# Variants of a minibinder against a metal-binding protein

The target is a metal-binding protein.

Target sequence: MKKQELIHLHGLLAEVRKQCEFWDEDIDLDAYEELGVKPTSIHKSKTDHKAAVFKLTDGITEPMDESESEPLAPTAD

Starting minibinder sequence: SVERKARALREAVATATVLLRRGEATARDLEETTDLYLDLLREDDELAVRIGREFMREVYKASKESLKIVLERIRSTLANN

Here is the predicted structure of the unmutated complex.
């Protein structure tokens, strides 16, 4: 994936993270914030933006693992 | 082609939106739509972002589980690249 593509994905996930913060104040953003990489950090490397995407996805999903009690529709694969 | 991928993604998002609103979307539905989004992103990132934003809005409005499935698919795809 090219750097510009990762920057755009990073921006989308940052928007999603803001919405999730309204849902659940337990979302852990410290690891993401410690990277110091924002979607607007266009001078940062592709590797930096990829790490930011991983930290965002981890921060959003980890609290969900703790309270995983409402599955999707029961239709199996 | 970019146009074919965009059409496929729009159709997948439209279908997923209906299923999400009914509580009937499966993990496969969400993962296939996510794959189409990432495929388009590699070719036309501005168009993919516009359609992807619409898709993600419907996903997070539907449930935390739906959002988790989509985010884990994105993470897995990037880990394999």
């Amino acid at each position: 994936m090219k750097k510009q593509e990762l920057i755009h994905l990073h921006g989308l996930l940052a928007e999603v993270r803001k919405q999730c913060e309204f849902w659940d104040e337990d979302i852990d953003l410290d690891a993401y914030e410690e990277l110091g990489v924002k979607p607007t950090s266009i001078h940062k490397s592709k590797t930096d933006h990829k790490a930011a995407v991983f930290k965002l996805t981890d921060g959003i999903t980890e609290p969900m693992d703790e309270s995983e009690s409402e599955p999707l529709a029961p239709t199996a694969d | 082609s970019v146009e074919r991928k965009a059409r496929a993604l729009r159709e997948a998002v439209a279908t997923a939106t209906v299923l999400l609103r009914r509580g009937e979307a499966t993990a496969r539905d969400l993962e296939e739509t996510t794959d189409l989004y990432l495929d388009l992103l590699r070719e036309d990132d501005e168009l993919a972002v516009r359609i992807g934003r619409e898709f993600m809005r419907e996903v997070y409005k539907a449930s935390k589980e739906s959002l988790k499935i989509v985010l884990e698919r994105i993470r897995s795809t990037l880990a394999n690249n």

All structures and binding outcomes described here are computed predictions rather than measurements.

## A25L

What happens when A25L puts a larger hydrophobic side chain in a binder loop? The variant ranks level with the starting design, which remains the reference, the best design so far. Alanine only grazes target L72, and leucine finds no lasting partner, so the added hydrophobic surface appears to go unused.

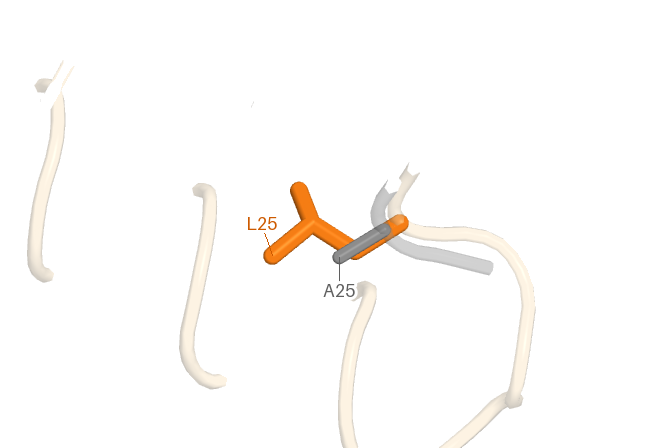
The A25L site has no target residue near enough to draw; close-ups show the old side chain in gray, the new one in orange and target residues in blue. Each close-up shows one of several predicted models, with close polar atoms joined by dashes; the description keeps to bonds found in a majority of the models.

## R75E + L78P

How does the binder's fourth helix respond to R75E + L78P? Predicted affinity falls, and the reference stays. Binder R75 forms a salt bridge with target D58. Glutamate still rests against target F54 and adds a hydrogen bond to T57, but places its negative charge beside D58.

Binder L78 contacts target M1, L6, V53 and F54 and has a backbone hydrogen bond with K50, whereas proline holds none of these. Charge repulsion, lost packing and proline's tendency to disrupt helices could all contribute.

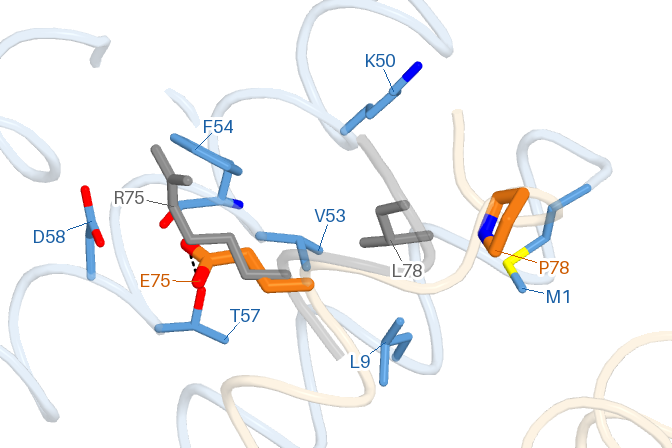
R75E + L78P is shown with target M1, L9, K50, V53, F54, T57 and D58.

## D45P + E72R

What comes of replacing two acidic residues, with D45P in the third helix and E72R in the fourth? The pair is computed to be favorable and becomes the reference. Proline gives up the aspartate's hydrogen bond to target H8 but still leans against that residue. It sits at the start of its helix, where proline is usually easy to accommodate.

Binder E72 lies close to the similarly charged target D65, and arginine turns that pairing into a salt bridge. Elsewhere, binder R53 adds packing against target E15, while binder K64 loses its bridge to target D24. Relief of repulsion is a plausible reason for the gain, although neither mutation is tested alone.

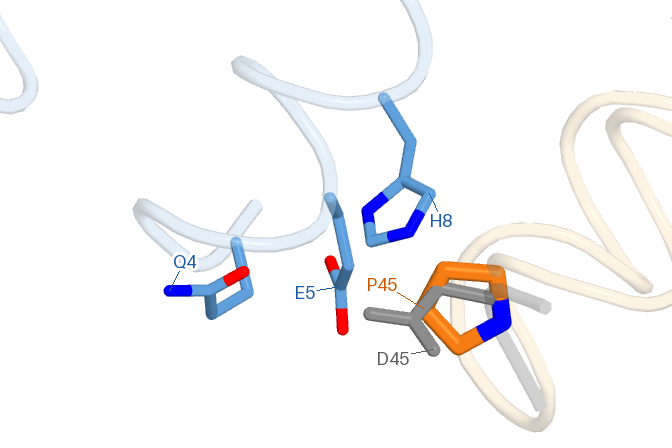
D45P is shown beside target Q4, E5 and H8.

## Y37F

Does it matter when Y37F removes a hydroxyl group in the second helix? Predicted affinity is essentially unchanged, and the reference keeps tyrosine. Both rings lie against target L9 and L12, and binder R53 picks up a contact with L12 in the variant. The ring, which suits these nonpolar partners, seems sufficient without its hydroxyl.

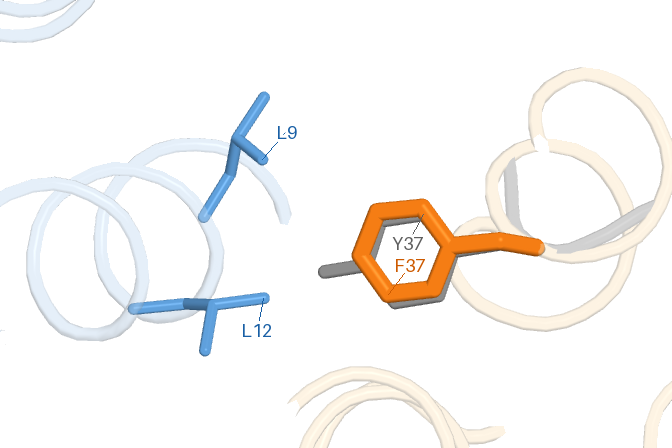
Y37F is shown with target L9 and L12.

## L38M + L78V

What follows when L38M + L78V reshapes leucines in the second and fourth helices? Predicted affinity rises, and both mutations enter the reference. Binder L38 only brushes target M1, whereas the longer, flexible methionine settles against both M1 and L9.

At binder position 78, valine keeps target M1 and F54, loses L6 and V53, and packs against K50 in place of the backbone hydrogen bond. Binder R75 also reaches target T57, and the backbones of binder N81 and target M1 form a hydrogen bond. The two mutations may fit better together around the target's N-terminus, but their shares cannot be separated.

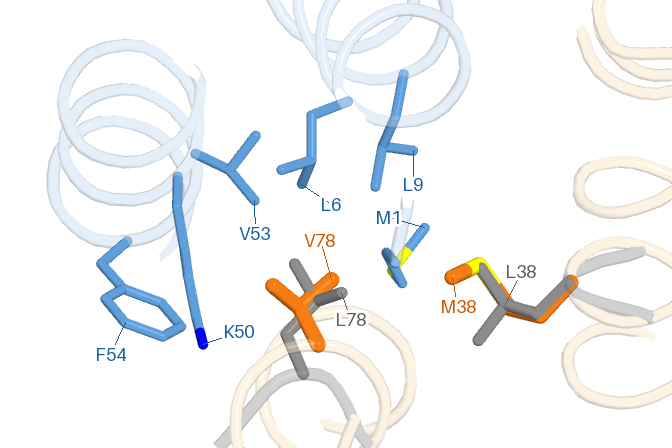
L38M + L78V is shown among target M1, L6, L9, K50, V53 and F54.

## L71E + V78Y

How do a new charge and an aromatic ring, L71E + V78Y, fare in the fourth helix? The variant ranks far worse and is set aside. In the reference, binder L71 nestles against target T57, I60 and T61, and binder V78 against target M1, K50 and F54.

The variant cannot be placed reliably on the target, so its contacts are unknown. Burying a carboxylate in place of leucine is likely to be costly, and tyrosine may be too bulky for the valine's site. Either or both could be responsible.

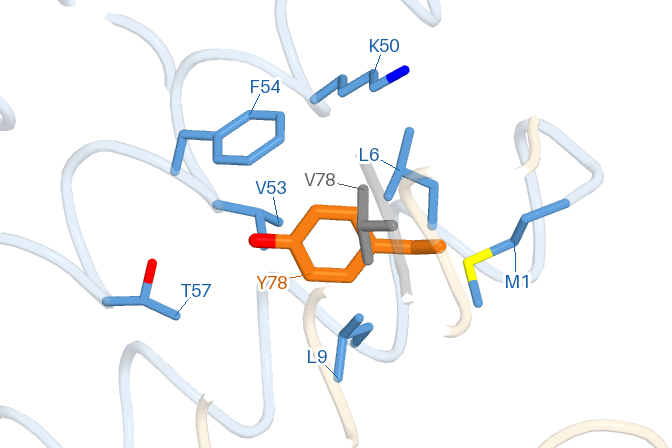
V78Y is shown with target M1, L6, L9, K50, V53, F54 and T57.

## L41R + V78L

What if L41R adds a charge to the second helix while V78L restores leucine in the fourth? Predicted affinity falls sharply, so neither is kept. Binder L41 touches target E5 and L9; arginine forms a salt bridge with E5 but leaves L9. Binder L78 regains target V53 and the backbone hydrogen bond with K50, and also meets L9.

Meanwhile, binder M38, R72 and R75 lose their packing against target M1, T61 and T57, respectively. The pair may shift how the helices sit, though the contacts do not fully explain so large a drop. A new salt bridge is no guarantee of a better rank.

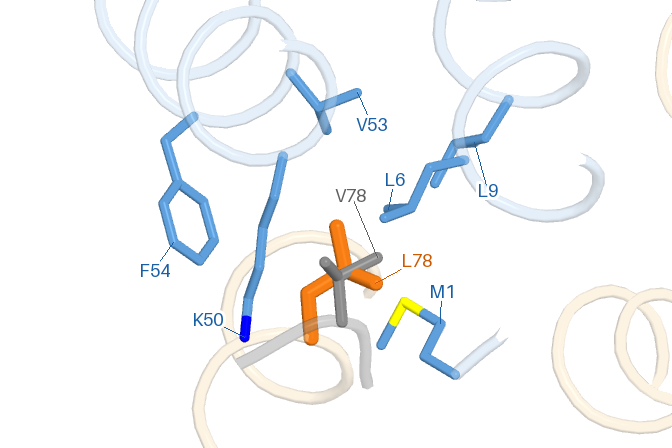
V78L is shown with target M1, L6, L9, K50, V53 and F54.

## L71I + R75F

Where does L71I + R75F, another pair in the fourth helix, leave the design? It is computed to be unfavorable, and the reference stands. Isoleucine retains target T57 and T61 but misses I60, which leucine reaches. Phenylalanine retains target F54 and T57 but cannot replace arginine's salt bridge with D58. Binder R72 also slips off target T61. The cost may come from the missing charge pair, the altered branching at position 71, or both.

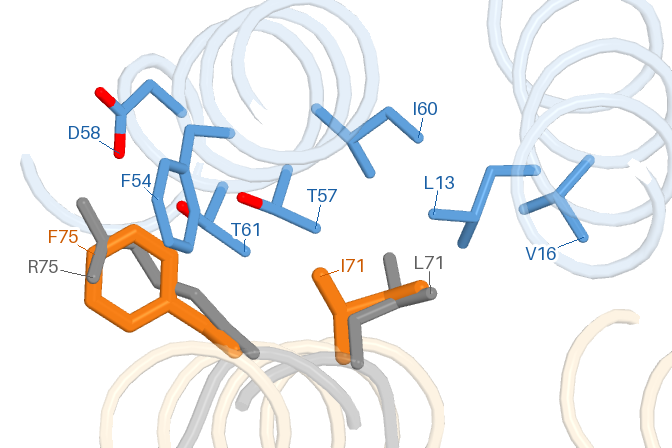
L71I + R75F is shown with target L13, V16, F54, T57, D58, I60 and T61.

## Y60M

What does Y60M do by exchanging a ring for a flexible chain in the third helix? This variant ranks better and becomes the reference. Tyrosine lies against target Q19, C20 and W23 and hydrogen bonds to the Q19 backbone. Methionine keeps Q19 and W23, gives up C20 and the hydrogen bond, and reaches target V16.

The gain belongs to this single mutation, even though binder L41 and L67 lose contact with target E5 and M64, respectively. A pliable nonpolar chain probably fits the surface between target V16 and W23 better than a rigid ring does.

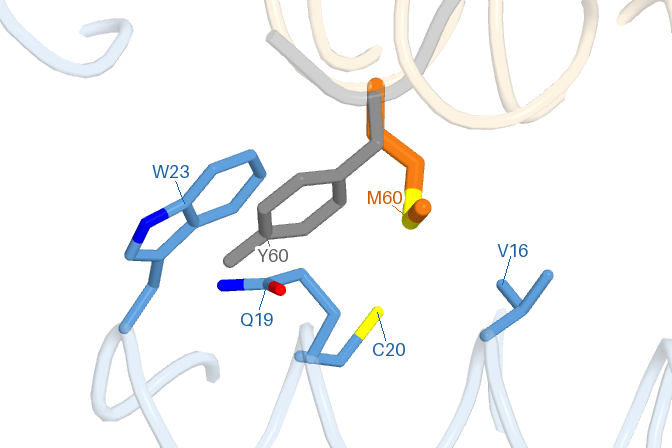
Y60M is shown with target V16, Q19, C20 and W23.

## V49T + V78I

How does V49T + V78I, replacing valines in the third and fourth helices, compare? It ranks about even with the reference and is not carried forward. Threonine, similar in shape to valine but more polar, only skims target H8, where valine packs. Isoleucine keeps target K50 and F54 and trades M1 for L9 and V53.

Binder L41 and R53 gain contacts with target M1 and L12, respectively, while binder N81 loses its backbone hydrogen bond to M1. These changes may offset each other, or each may matter little.

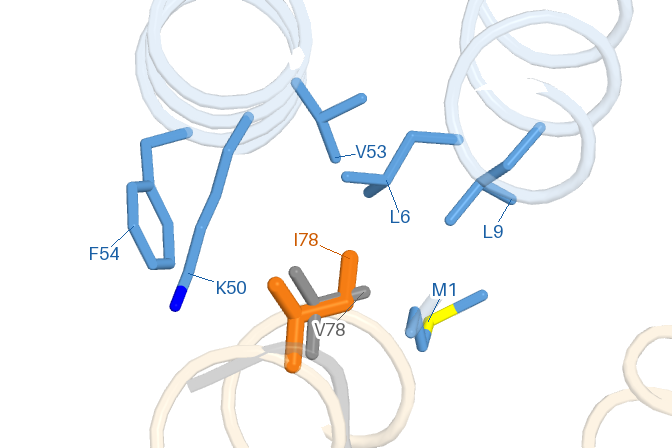
V78I is shown with target M1, L6, L9, K50, V53 and F54.

## K61R + A62S

Do two conservative mutations late in the third helix, K61R + A62S, make a difference? Predicted affinity holds steady, and the reference is retained. Lysine has only glancing contact with target W23, as does arginine with target A73. Neither alanine nor serine at binder position 62 engages the target consistently, so both sites appear peripheral.

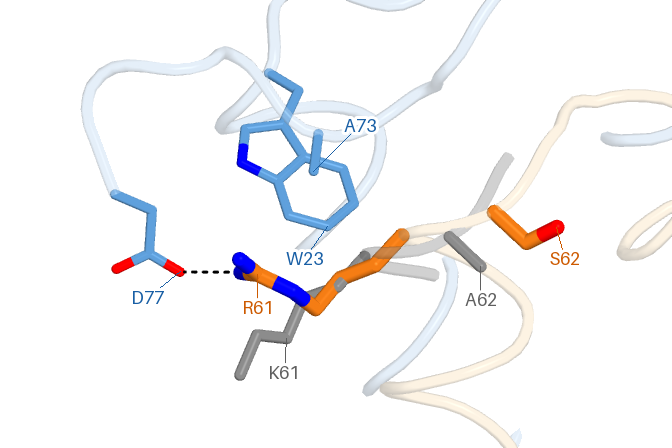
K61R + A62S is shown with target W23, A73 and D77.

## A79E + N81Q

What is the effect of A79E + N81Q at the binder's C-terminal end? The pair is computed to be neutral and is not adopted. Glutamate in the fourth helix rests on target F54, as alanine does. In the terminal loop, glutamine packs against target M1 in place of asparagine's backbone hydrogen bond, and binder L41 also reaches M1. The same partners stay engaged, which may explain the even result.

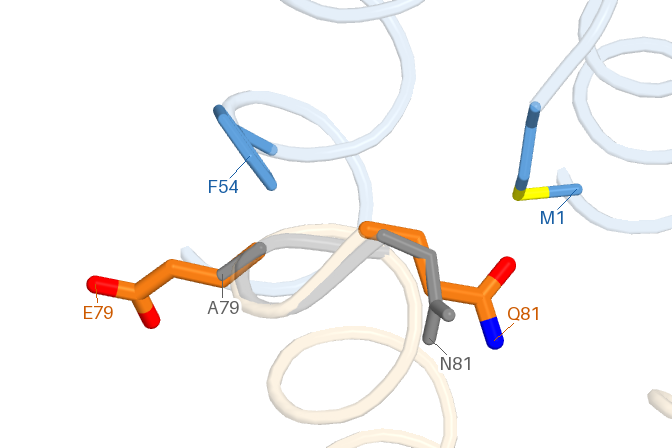
A79E + N81Q is shown with target M1 and F54.

## V49L + L67I

How do the hydrophobic exchanges V49L + L67I play out in the third and fourth helices? The ranking hardly moves, leaving the reference in place. Leucine at binder position 49 keeps target H8 and adds L12. At binder position 67, isoleucine meets target M64 where leucine meets V16, and binder L41 regains target E5. The packing seems to be redistributed without a better overall fit.

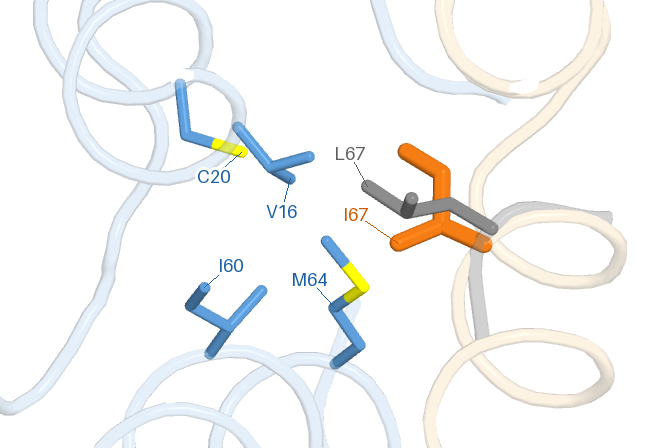
L67I is shown with target V16, C20, I60 and M64.

## L41S + R72M

What happens when L41S shortens a side chain in the second helix and R72M removes a charge from the fourth? Predicted affinity stays about where it is, and neither mutation is kept. Serine loses leucine's contact with target L9 and scarcely reaches E5. Methionine keeps target T61 but has no salt bridge with D65.

Binder M38 also leaves target L9, while binder P45 and L67 gain target Q4 and M64, respectively. Unless these gains mask a loss, the result suggests that avoiding a negative charge near target D65 matters more than bridging to it.

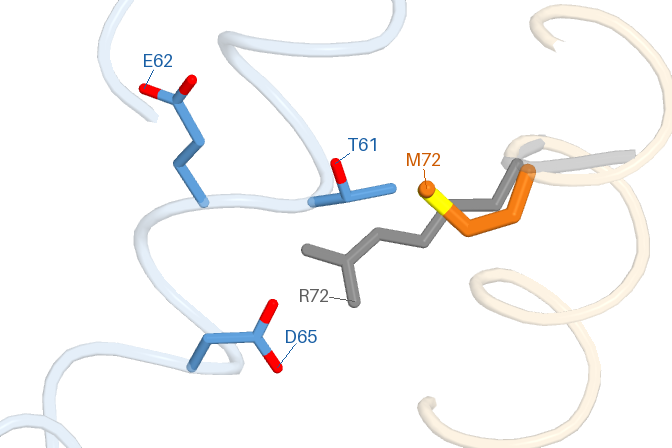
R72M is shown with target T61, E62 and D65.

## K61R

What does K61R in the third helix do on its own? It ranks on a par with the reference, which keeps lysine. Arginine now lies against target W23, which lysine only grazes. Although arginine often pairs well with aromatic rings, this contact at the edge of the interface seems to add little.

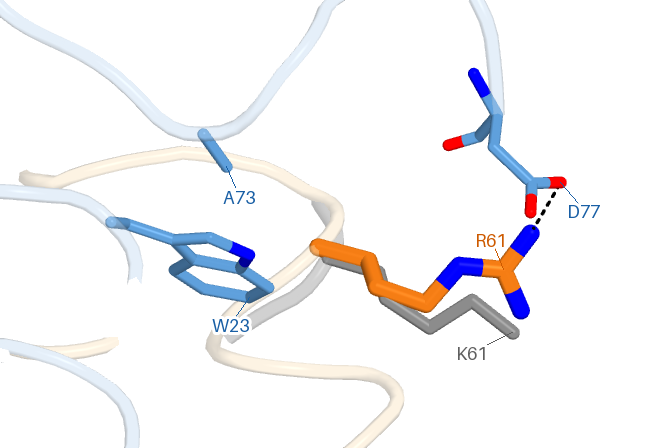
K61R is shown with target W23, A73 and D77.

## R72K

Does the kind of positive side chain matter when R72K alters the fourth helix? The exchange is computed to make no appreciable difference, and arginine stays. Both residues pack against target T61 and form a salt bridge with target D65. A long chain with a positive tip appears to serve equally well in either form.

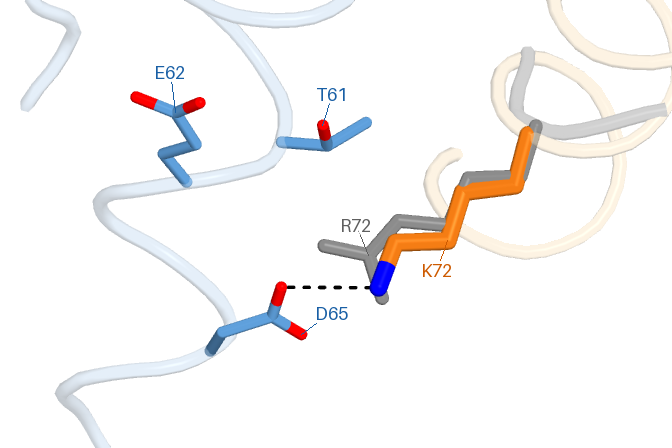
R72K is shown with target T61, E62 and D65.

## G52A

What does G52A change by adding a methyl group to the third helix? Predicted affinity is much the same, so the reference keeps glycine. Either residue makes only marginal contact with target L12. Binder V49 gains target L12, while binder M38 loses target L9. Alanine generally suits helices better than glycine, but no benefit shows here.

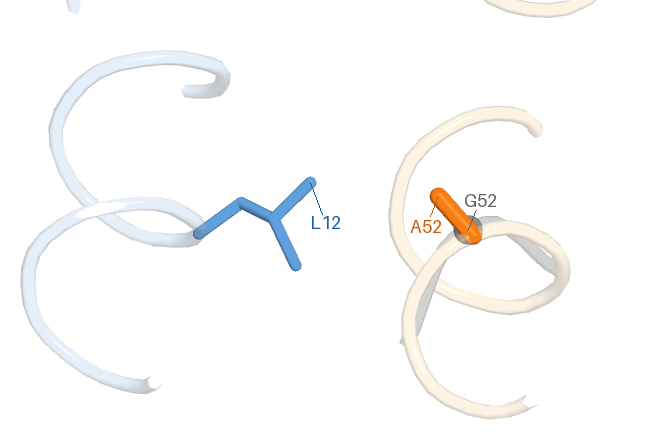
G52A is shown beside target L12.

## The final design

The best design overall carries L38M + D45P + Y60M + E72R + L78V. It ranks far better than the start, and its interface is predicted with confidence.

Final sequence: SVERKARALREAVATATVLLRRGEATARDLEETTDLYMDLLREDPELAVRIGREFMREVMKASKESLKIVLRRIRSTVANN

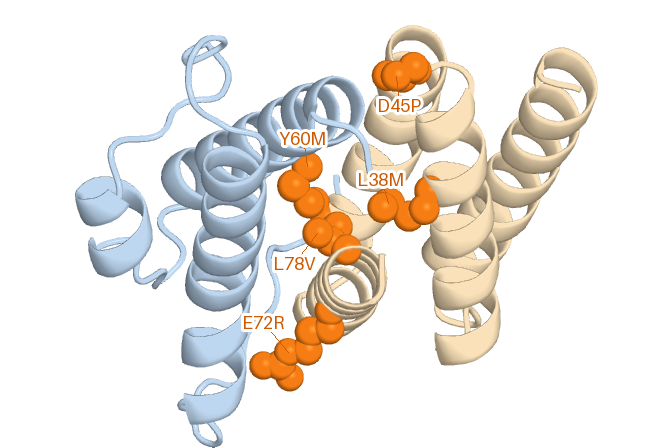
The whole final complex shows the target in pale blue and the binder in pale orange, with side chains that differ from the start as orange spheres.

## What this target wants from a binder

The predictions favor a nonpolar center with well-fitted side chains. Binder Y37, M38, L41 and I74 gather around target L9, while binder M56, M60 and L67 cover target V16. Methionine at binder position 60 has the clearest support, since it ranks above tyrosine as a lone mutation. Binder position 37 accepts either tyrosine or phenylalanine.

Along the binder's fourth helix, the favored residues are leucine at 71, against target T57, I60 and T61, and valine at 78, against target M1, K50 and F54. Isoleucine also appears tolerated at 78. These preferences rest on paired mutations, as do those for binder M38 and P45.

Around this center, the predictions favor positive side chains facing acidic ones: binder R53 meets target E15, binder K64 meets target E25, binder R75 meets target D58, and binder K68 and R72 meet target D65. Both variants that replace R75 rank worse, though each carries a second mutation. Binder position 72 is more forgiving, accepting lysine and, alongside L41S, methionine. The mutations tried at binder positions 25, 49, 52, 61, 62, 67, 79 and 81 change little.

The features to avoid, each inferred from a pair that lowers predicted affinity, are a negative charge facing target D58, a charged side chain at binder position 41 or 71, and proline or a bulky ring at binder position 78. The gain with D45P + E72R suggests keeping acidic side chains away from target D65 as well.